# Design review: a nanobody against a DUF357 protein

The target is a DUF357 domain-containing protein from a Candidatus Aenigmatarchaeota archaeon, and the binder is a 113-residue nanobody. All structures and binding outcomes here are computed, and none has been measured.

Target sequence: MSTEEKLREEIKKWMKRLEEAVEKTRALNNKGGEFLANIKAYQSDSLHFYQKGDLIRSFEALIWAWAYLEIGKDIGILG

Starting nanobody: DVQLQASGGGSVQAGGSLRLSCVASQNIVGMKVMGWYRQVPGSQRERVALILPKFIYYAGSVEGRFTISRDNAKNSIYLQMNNLKPEDSAVYYCRARLLGDYWGQGTQVTVSS

Structure prediction before any mutation:
Amino acid sequence: MSTEEKLREEIKKWMKRLEEAVEKTRALNNKGGEFLANIKAYQSDSLHFYQKGDLIRSFEALIWAWAYLEIGKDIGILG
Amino acid sequence: DVQLQASGGGSVQAGGSLRLSCVASQNIVGMKVMGWYRQVPGSQRERVALILPKFIYYAGSVEGRFTISRDNAKNSIYLQMNNLKPEDSAVYYCRARLLGDYWGQGTQVTVSS
């Protein structure tokens, strides 16, 4: 299995997990709503780059989407 | 692995200023969620400030007095602390999150009346 094929599988796996986590997440205030919009923008970017074969940029977008989700919950603006 | 080196602590009178620095051993500051935390003896570490690409968080107790910043070229983050109060006395730690969780060793800030 090539490194590129492993990266594709990893992106797909974490994108699916992120999608499921976002479905279970709600905004607790207006800033939380801004975070969710930004997360969805990063999800869209990740998919876009994945479909173009730009796996580095796809992975970067995915990681930042996860970061905003985790931080939003940590600081209490997402639930 | 990643190492974080915090510095810039010291003793200052109330109303004074200090600037903390945190240098990472690798070129990671632009790729991590960076932040400052503080701890007084007998308490849990509390979040002071976080920096993300399009978002900066401050604890309510420091908002308007403290400023977090990032310098990717120097692989560093900073905390400018103005109008310091005795209750700001603590050990300050920098932290790098996202694809790992790394803490610096801390730097002591002491603010006297």

Numbering runs sequentially along each chain, without an antibody scheme. The starting design sits on a helical face of the target. In CDR2, Leu50, Leu52 and Pro53 cover target Trp64, Tyr68 and Ile71, while Phe55 and Tyr57 meet target Ile75. In CDR1, Met31 touches target Glu60 and Val33 touches target Ile71. Leu98 of CDR3 rests against target Ile63, Trp64 and Ala67, and both Arg97 and framework Arg47 form salt bridges with target Asp74.

## CDR2 and the neighbouring loops

Step 1 puts lysine in place of Met31 and asparagine in place of Phe55, and predicted affinity rises sharply. Phe55 lies against target Lys31, Phe35 and Ile75; asparagine keeps Phe35 and hydrogen-bonds to target Asn38 and Tyr68. Binder position 31 leaves target Glu60, and a salt bridge appears between binder Glu63 and target Lys31. The new polar pairings plausibly help, though neither substitution is tested alone. Both carry forward.

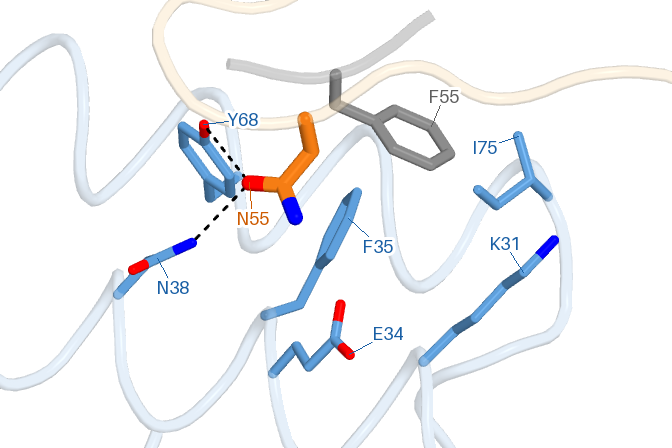
Asparagine in place of Phe55 near target Phe35, Asn38 and Tyr68, with the old side chain gray, the new one orange and target residues blue. Only one of the repeated predictions is pictured each time, with dashes for its possible hydrogen bonds; the description keeps to bonds found in a majority of the models.

Step 2, valine in place of Tyr57 and tyrosine in place of Arg97, scores above the running best and replaces it. Valine maintains the contact with target Ile75 using less bulk. Position 97 trades its salt bridge to target Asp74 for a faint touch on Ile71. These contacts do not explain the gain.

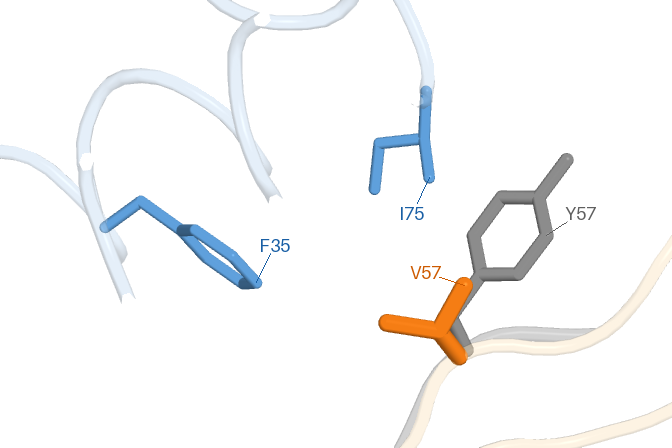
Valine in place of Tyr57, beside target Phe35 and Ile75.

With leucine in place of Val57 and proline in place of Leu98, step 3 ranks far lower. Leu57 adds contacts with target Lys31 and Phe35, but Pro98 gives up target Trp64 and Ala67, and the salt bridge from binder Glu63 disappears. Lost hydrophobic cover at CDR3 may outweigh the extra reach at 57.

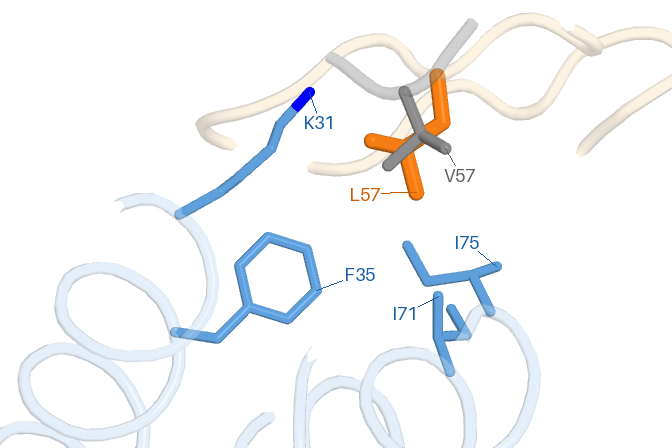
Leucine in place of Val57, with target Lys31, Phe35 and Ile75.

Step 4 has leucine in place of Val33 and asparagine in place of Lys54, and is expected to be a much weaker binder. Position 33 keeps its partners, target Trp64 and Ile71. Asn54 retains the backbone hydrogen bond to target Tyr68 and bonds to Asn38, but lacks lysine's packing along target Asn38 and Tyr42, suggesting that length matters here. Binder Glu63 again loses its bridge.

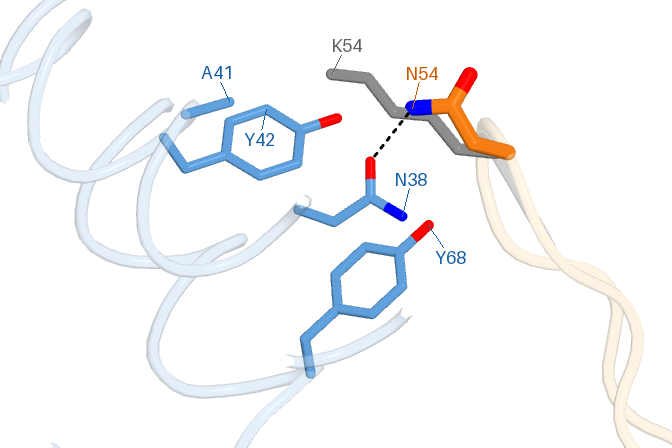
Asparagine in place of Lys54, with target Asn38, Tyr42 and Tyr68.

Arginine in place of Pro53 and tyrosine in place of Val57 leave step 5 far below the running best. Proline sits against target Trp64 and Tyr68, and valine against Ile75. The variant cannot be placed reliably, so its contacts are unknown.

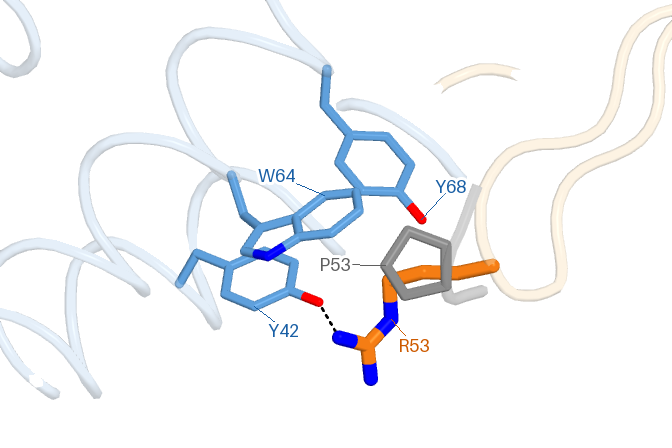
Arginine in place of Pro53, with target Tyr42, Trp64 and Tyr68.

Step 6 puts asparagine in place of Lys32 and lysine in place of Asn55, and predicted affinity falls steeply. Lys32 only grazes target Trp64, whereas Asn55 hydrogen-bonds to target Asn38 and Tyr68. A long cation may be unable to replace that amide, although the variant's pose is uncertain.

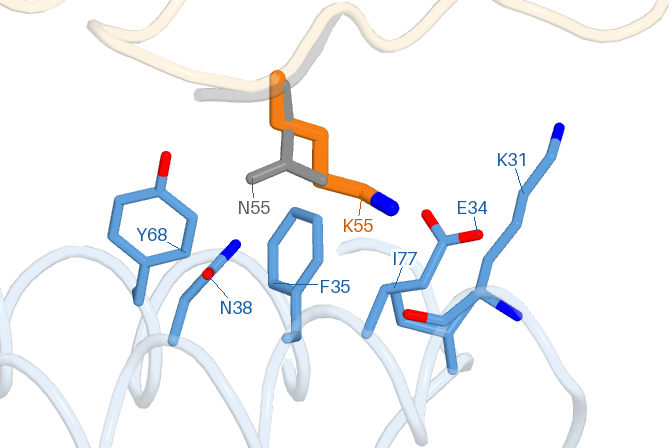
Lysine in place of Asn55, laid onto the earlier design's pose near target Phe35, Asn38 and Tyr68.

In step 7, aspartate in place of Gly30 with valine in place of Asn55 is predicted to be strongly deleterious. Position 30 stays at the fringe of target Trp64. Valine still meets target Phe35 and Tyr68, but its side chain cannot hydrogen-bond, and binder Glu63 loses its bridge. Packing alone seems insufficient at 55.

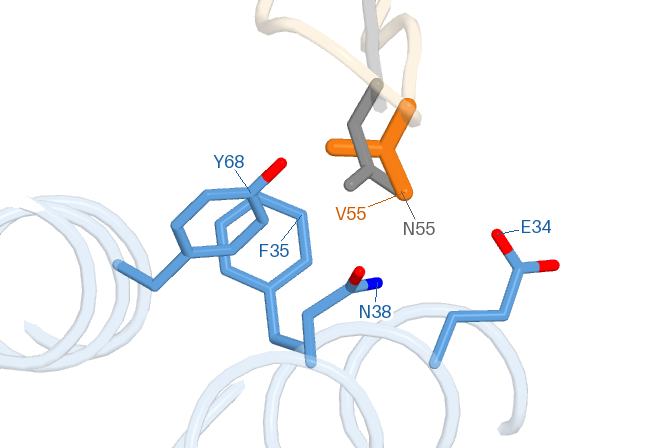
Valine in place of Asn55, with target Phe35, Asn38 and Tyr68.

## Around target Trp64 and Tyr68

Step 8, with valine in place of Pro53 and isoleucine in place of Val57, scores far below the running best. No dependable pose emerges. Proline's ring may both shape the loop and fit target Trp64 and Tyr68, but the larger residue beside target Ile75 could also be responsible.

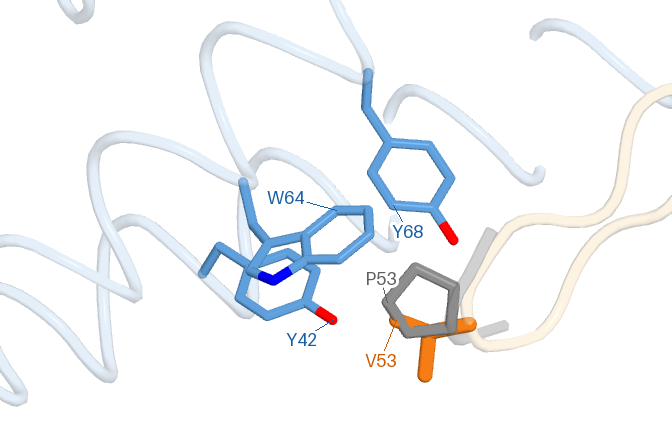
Valine in place of Pro53, near target Tyr42, Trp64 and Tyr68.

Step 9 combines isoleucine in place of Pro53 with phenylalanine in place of Tyr97, and ranks far lower. Its placement is unresolved. Tyr97 hardly reaches target Ile71 and loses only a hydroxyl, so removing proline from the aromatic patch is the likelier cause.

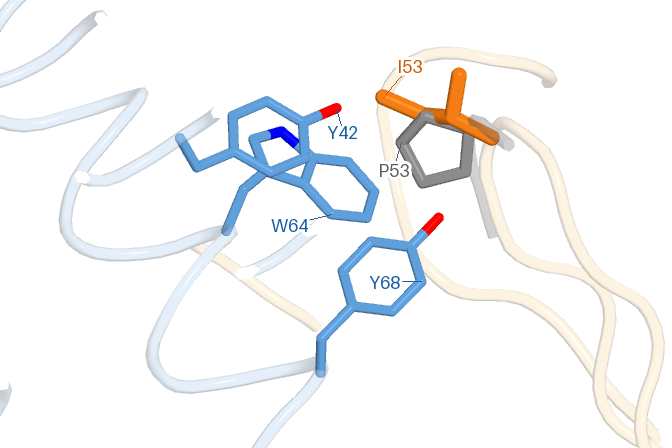
Isoleucine in place of Pro53, near target Tyr42, Trp64 and Tyr68.

With methionine in place of Leu52 and aspartate in place of Tyr97, predicted affinity falls sharply in step 10. Leu52 nestles against target Tyr68 and Ile71. A more flexible chain there might be costly, as might a negative charge near target Asp74, but there is no reliable structure to check.

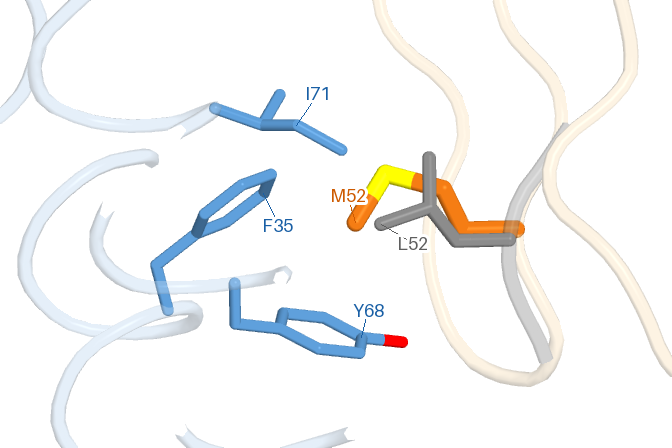
Methionine in place of Leu52, with target Phe35, Tyr68 and Ile71.

Serine in place of Leu52 and aspartate in place of Asn55, in step 11, are expected to make a much weaker binder. The pose is uncertain. Serine is probably too small and polar to cover target Tyr68 and Ile71, and aspartate lacks asparagine's side-chain hydrogen-bond donor.

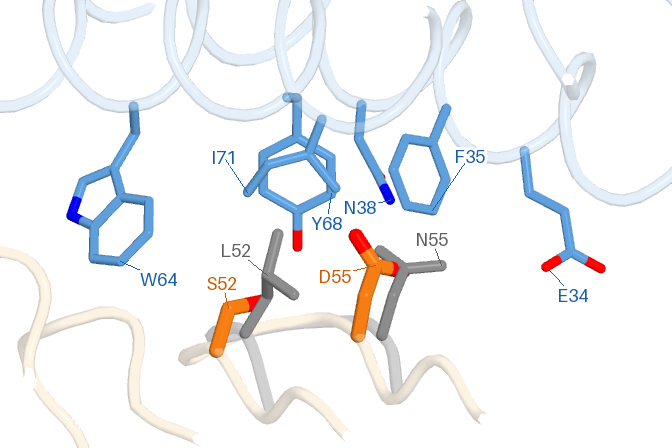
Aspartate in place of Asn55 and serine in place of Leu52, laid onto the earlier design's pose near target Asn38, Tyr68 and Ile71.

Step 12 places arginine in place of both Pro53 and Leu98, and scores far below the running best. Arg53 forms a salt bridge with target Glu60 but leaves Tyr68; Arg98 pairs with target Glu70 but leaves Ile63 and Trp64. Binder Val33, Lys54 and Glu63 also lose contacts. The new charge pairs apparently cannot repay these losses.

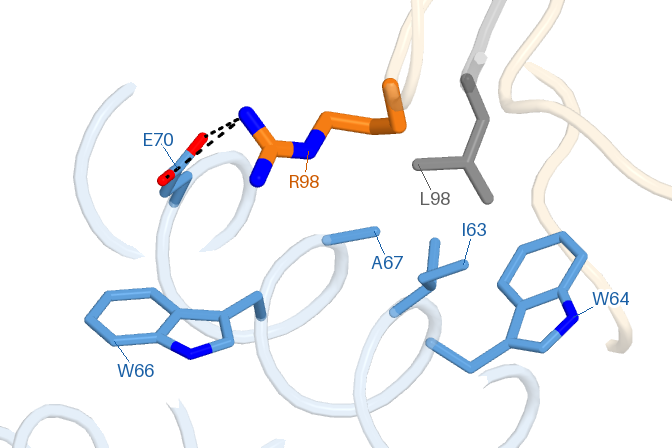
Arginine in place of Leu98, with target Ile63, Trp64, Ala67 and Glu70.

Step 13, threonine in place of Lys54 and arginine in place of Tyr97, is predicted to be strongly deleterious. It yields no trustworthy pose. Arginine at 97 is compatible with the starting interface, so suspicion falls on threonine, which may be too short to span target Asn38 and Tyr42.

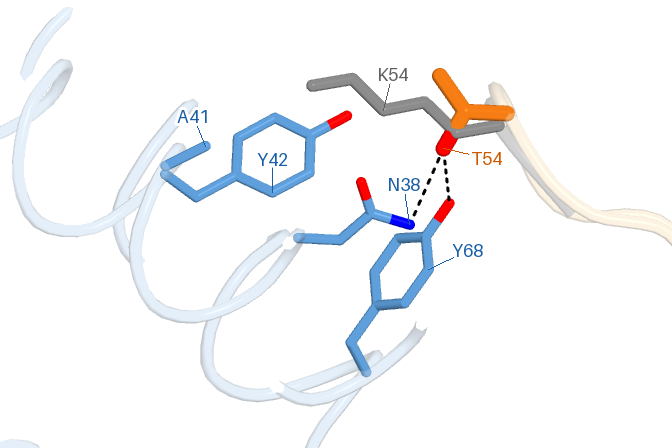
Threonine in place of Lys54, with target Asn38, Tyr42 and Tyr68.

## The loops flanking target Trp64

In step 14, isoleucine in place of Gly30 with glutamate in place of Pro53 is predicted to be about neutral, and the running best stands. Ile30 only brushes target Trp64. Glu53 keeps that tryptophan and exchanges target Tyr68 for packing and a hydrogen bond with Tyr42. Binder Leu52 gains target Phe35 and Trp64, while binder Lys54 loses target Asn38. Proline thus seems replaceable when new contacts compensate.

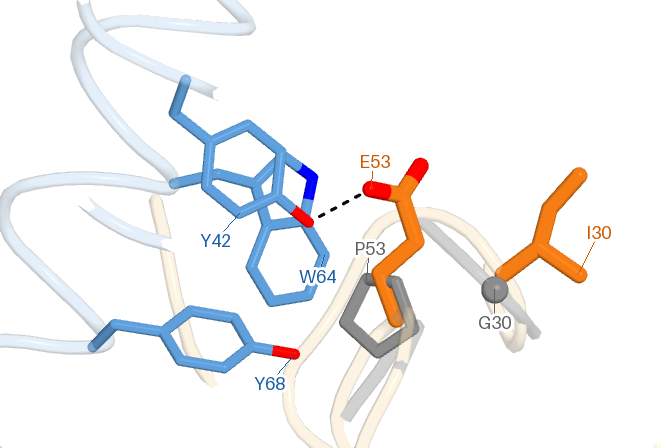
Glutamate in place of Pro53 and isoleucine in place of Gly30, with target Tyr42, Trp64 and Tyr68.

Step 15 has leucine in place of Tyr97 and isoleucine in place of Leu98, and ranks lower. Position 97 remains marginal, while Ile98 keeps target Ala67 but loses Ile63 and Trp64. Since isoleucine is leucine's isomer, shape appears to matter at 98 as well as hydrophobicity.

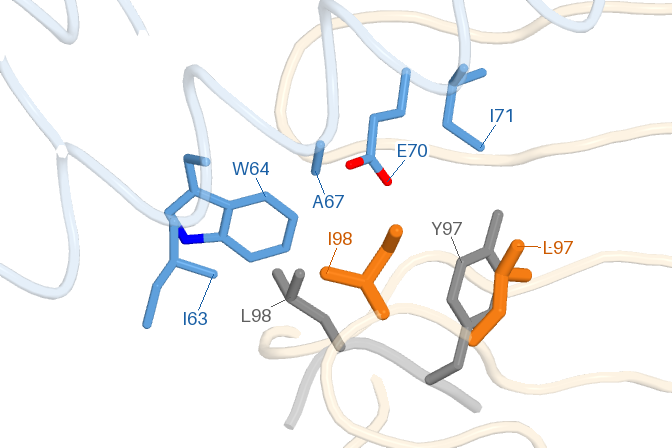
Isoleucine in place of Leu98 and leucine in place of Tyr97, with target Ile63, Trp64, Ala67 and Ile71.

Step 16 has arginine in place of Gly30 and serine in place of Lys32, and ranks higher, so both are kept. Each position only skims target Trp64, before and after, and binder Leu98 loses target Ala67. The contacts leave this gain unexplained.

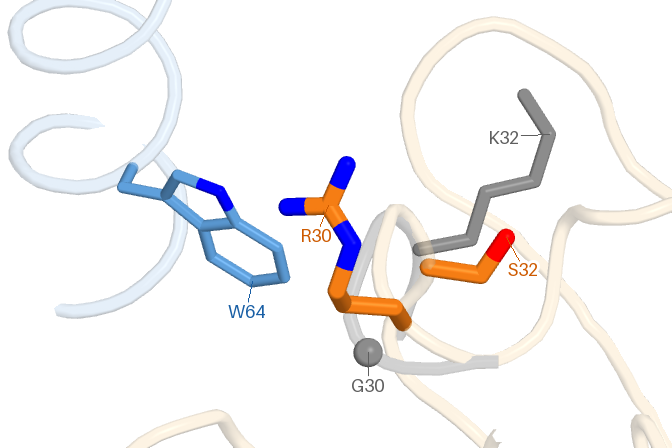
Arginine in place of Gly30 and serine in place of Lys32, beside target Trp64.

## The whole interface

The best design comes from step 16 and carries binder Arg30, Lys31, Ser32, Asn55, Val57 and Tyr97. It ranks far above the start, and its interface is predicted with confidence.

Final nanobody: DVQLQASGGGSVQAGGSLRLSCVASQNIVRKSVMGWYRQVPGSQRERVALILPKNIVYAGSVEGRFTISRDNAKNSIYLQMNNLKPEDSAVYYCRAYLLGDYWGQGTQVTVSS

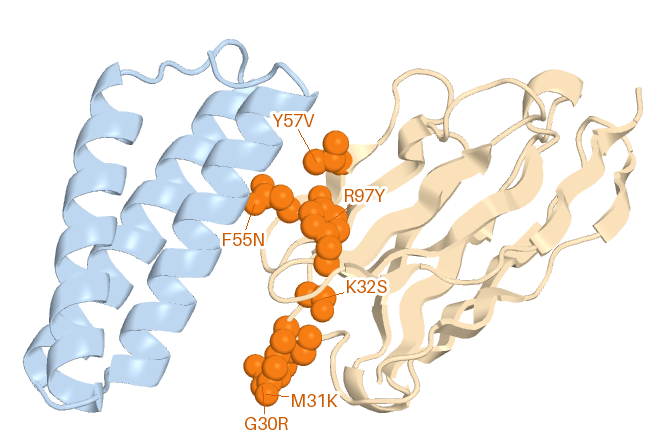
The final complex, with the target pale blue, the binder pale orange and side chains that differ from the start as orange spheres.

The predictions favor hydrophobic cover of the target's helices combined with well-placed hydrogen bonds, though paired substitutions make each positional preference an inference. CDR2 carries most of the interface: leucine at 52 against target Tyr68 and Ile71, a long lysine at 54 along target Asn38 and Tyr42, and a neutral amide at 55 bonding to target Asn38 and Tyr68. Proline suits 53, with glutamate a possible alternative, and compact valine suits 57 beside target Phe35 and Ile75.

Elsewhere, the predictions favor leucine at 98 against target Ile63 and Trp64, supported by binder Val33 and the framework salt bridges from Arg47 to target Asp74 and from Glu63 to target Lys31. Binder positions 30 to 32 leave room for variation. The predictions argue against shortening 54, removing the amide at 55, putting valine or isoleucine at 53, or trading the packing at 53 and 98 for salt bridges.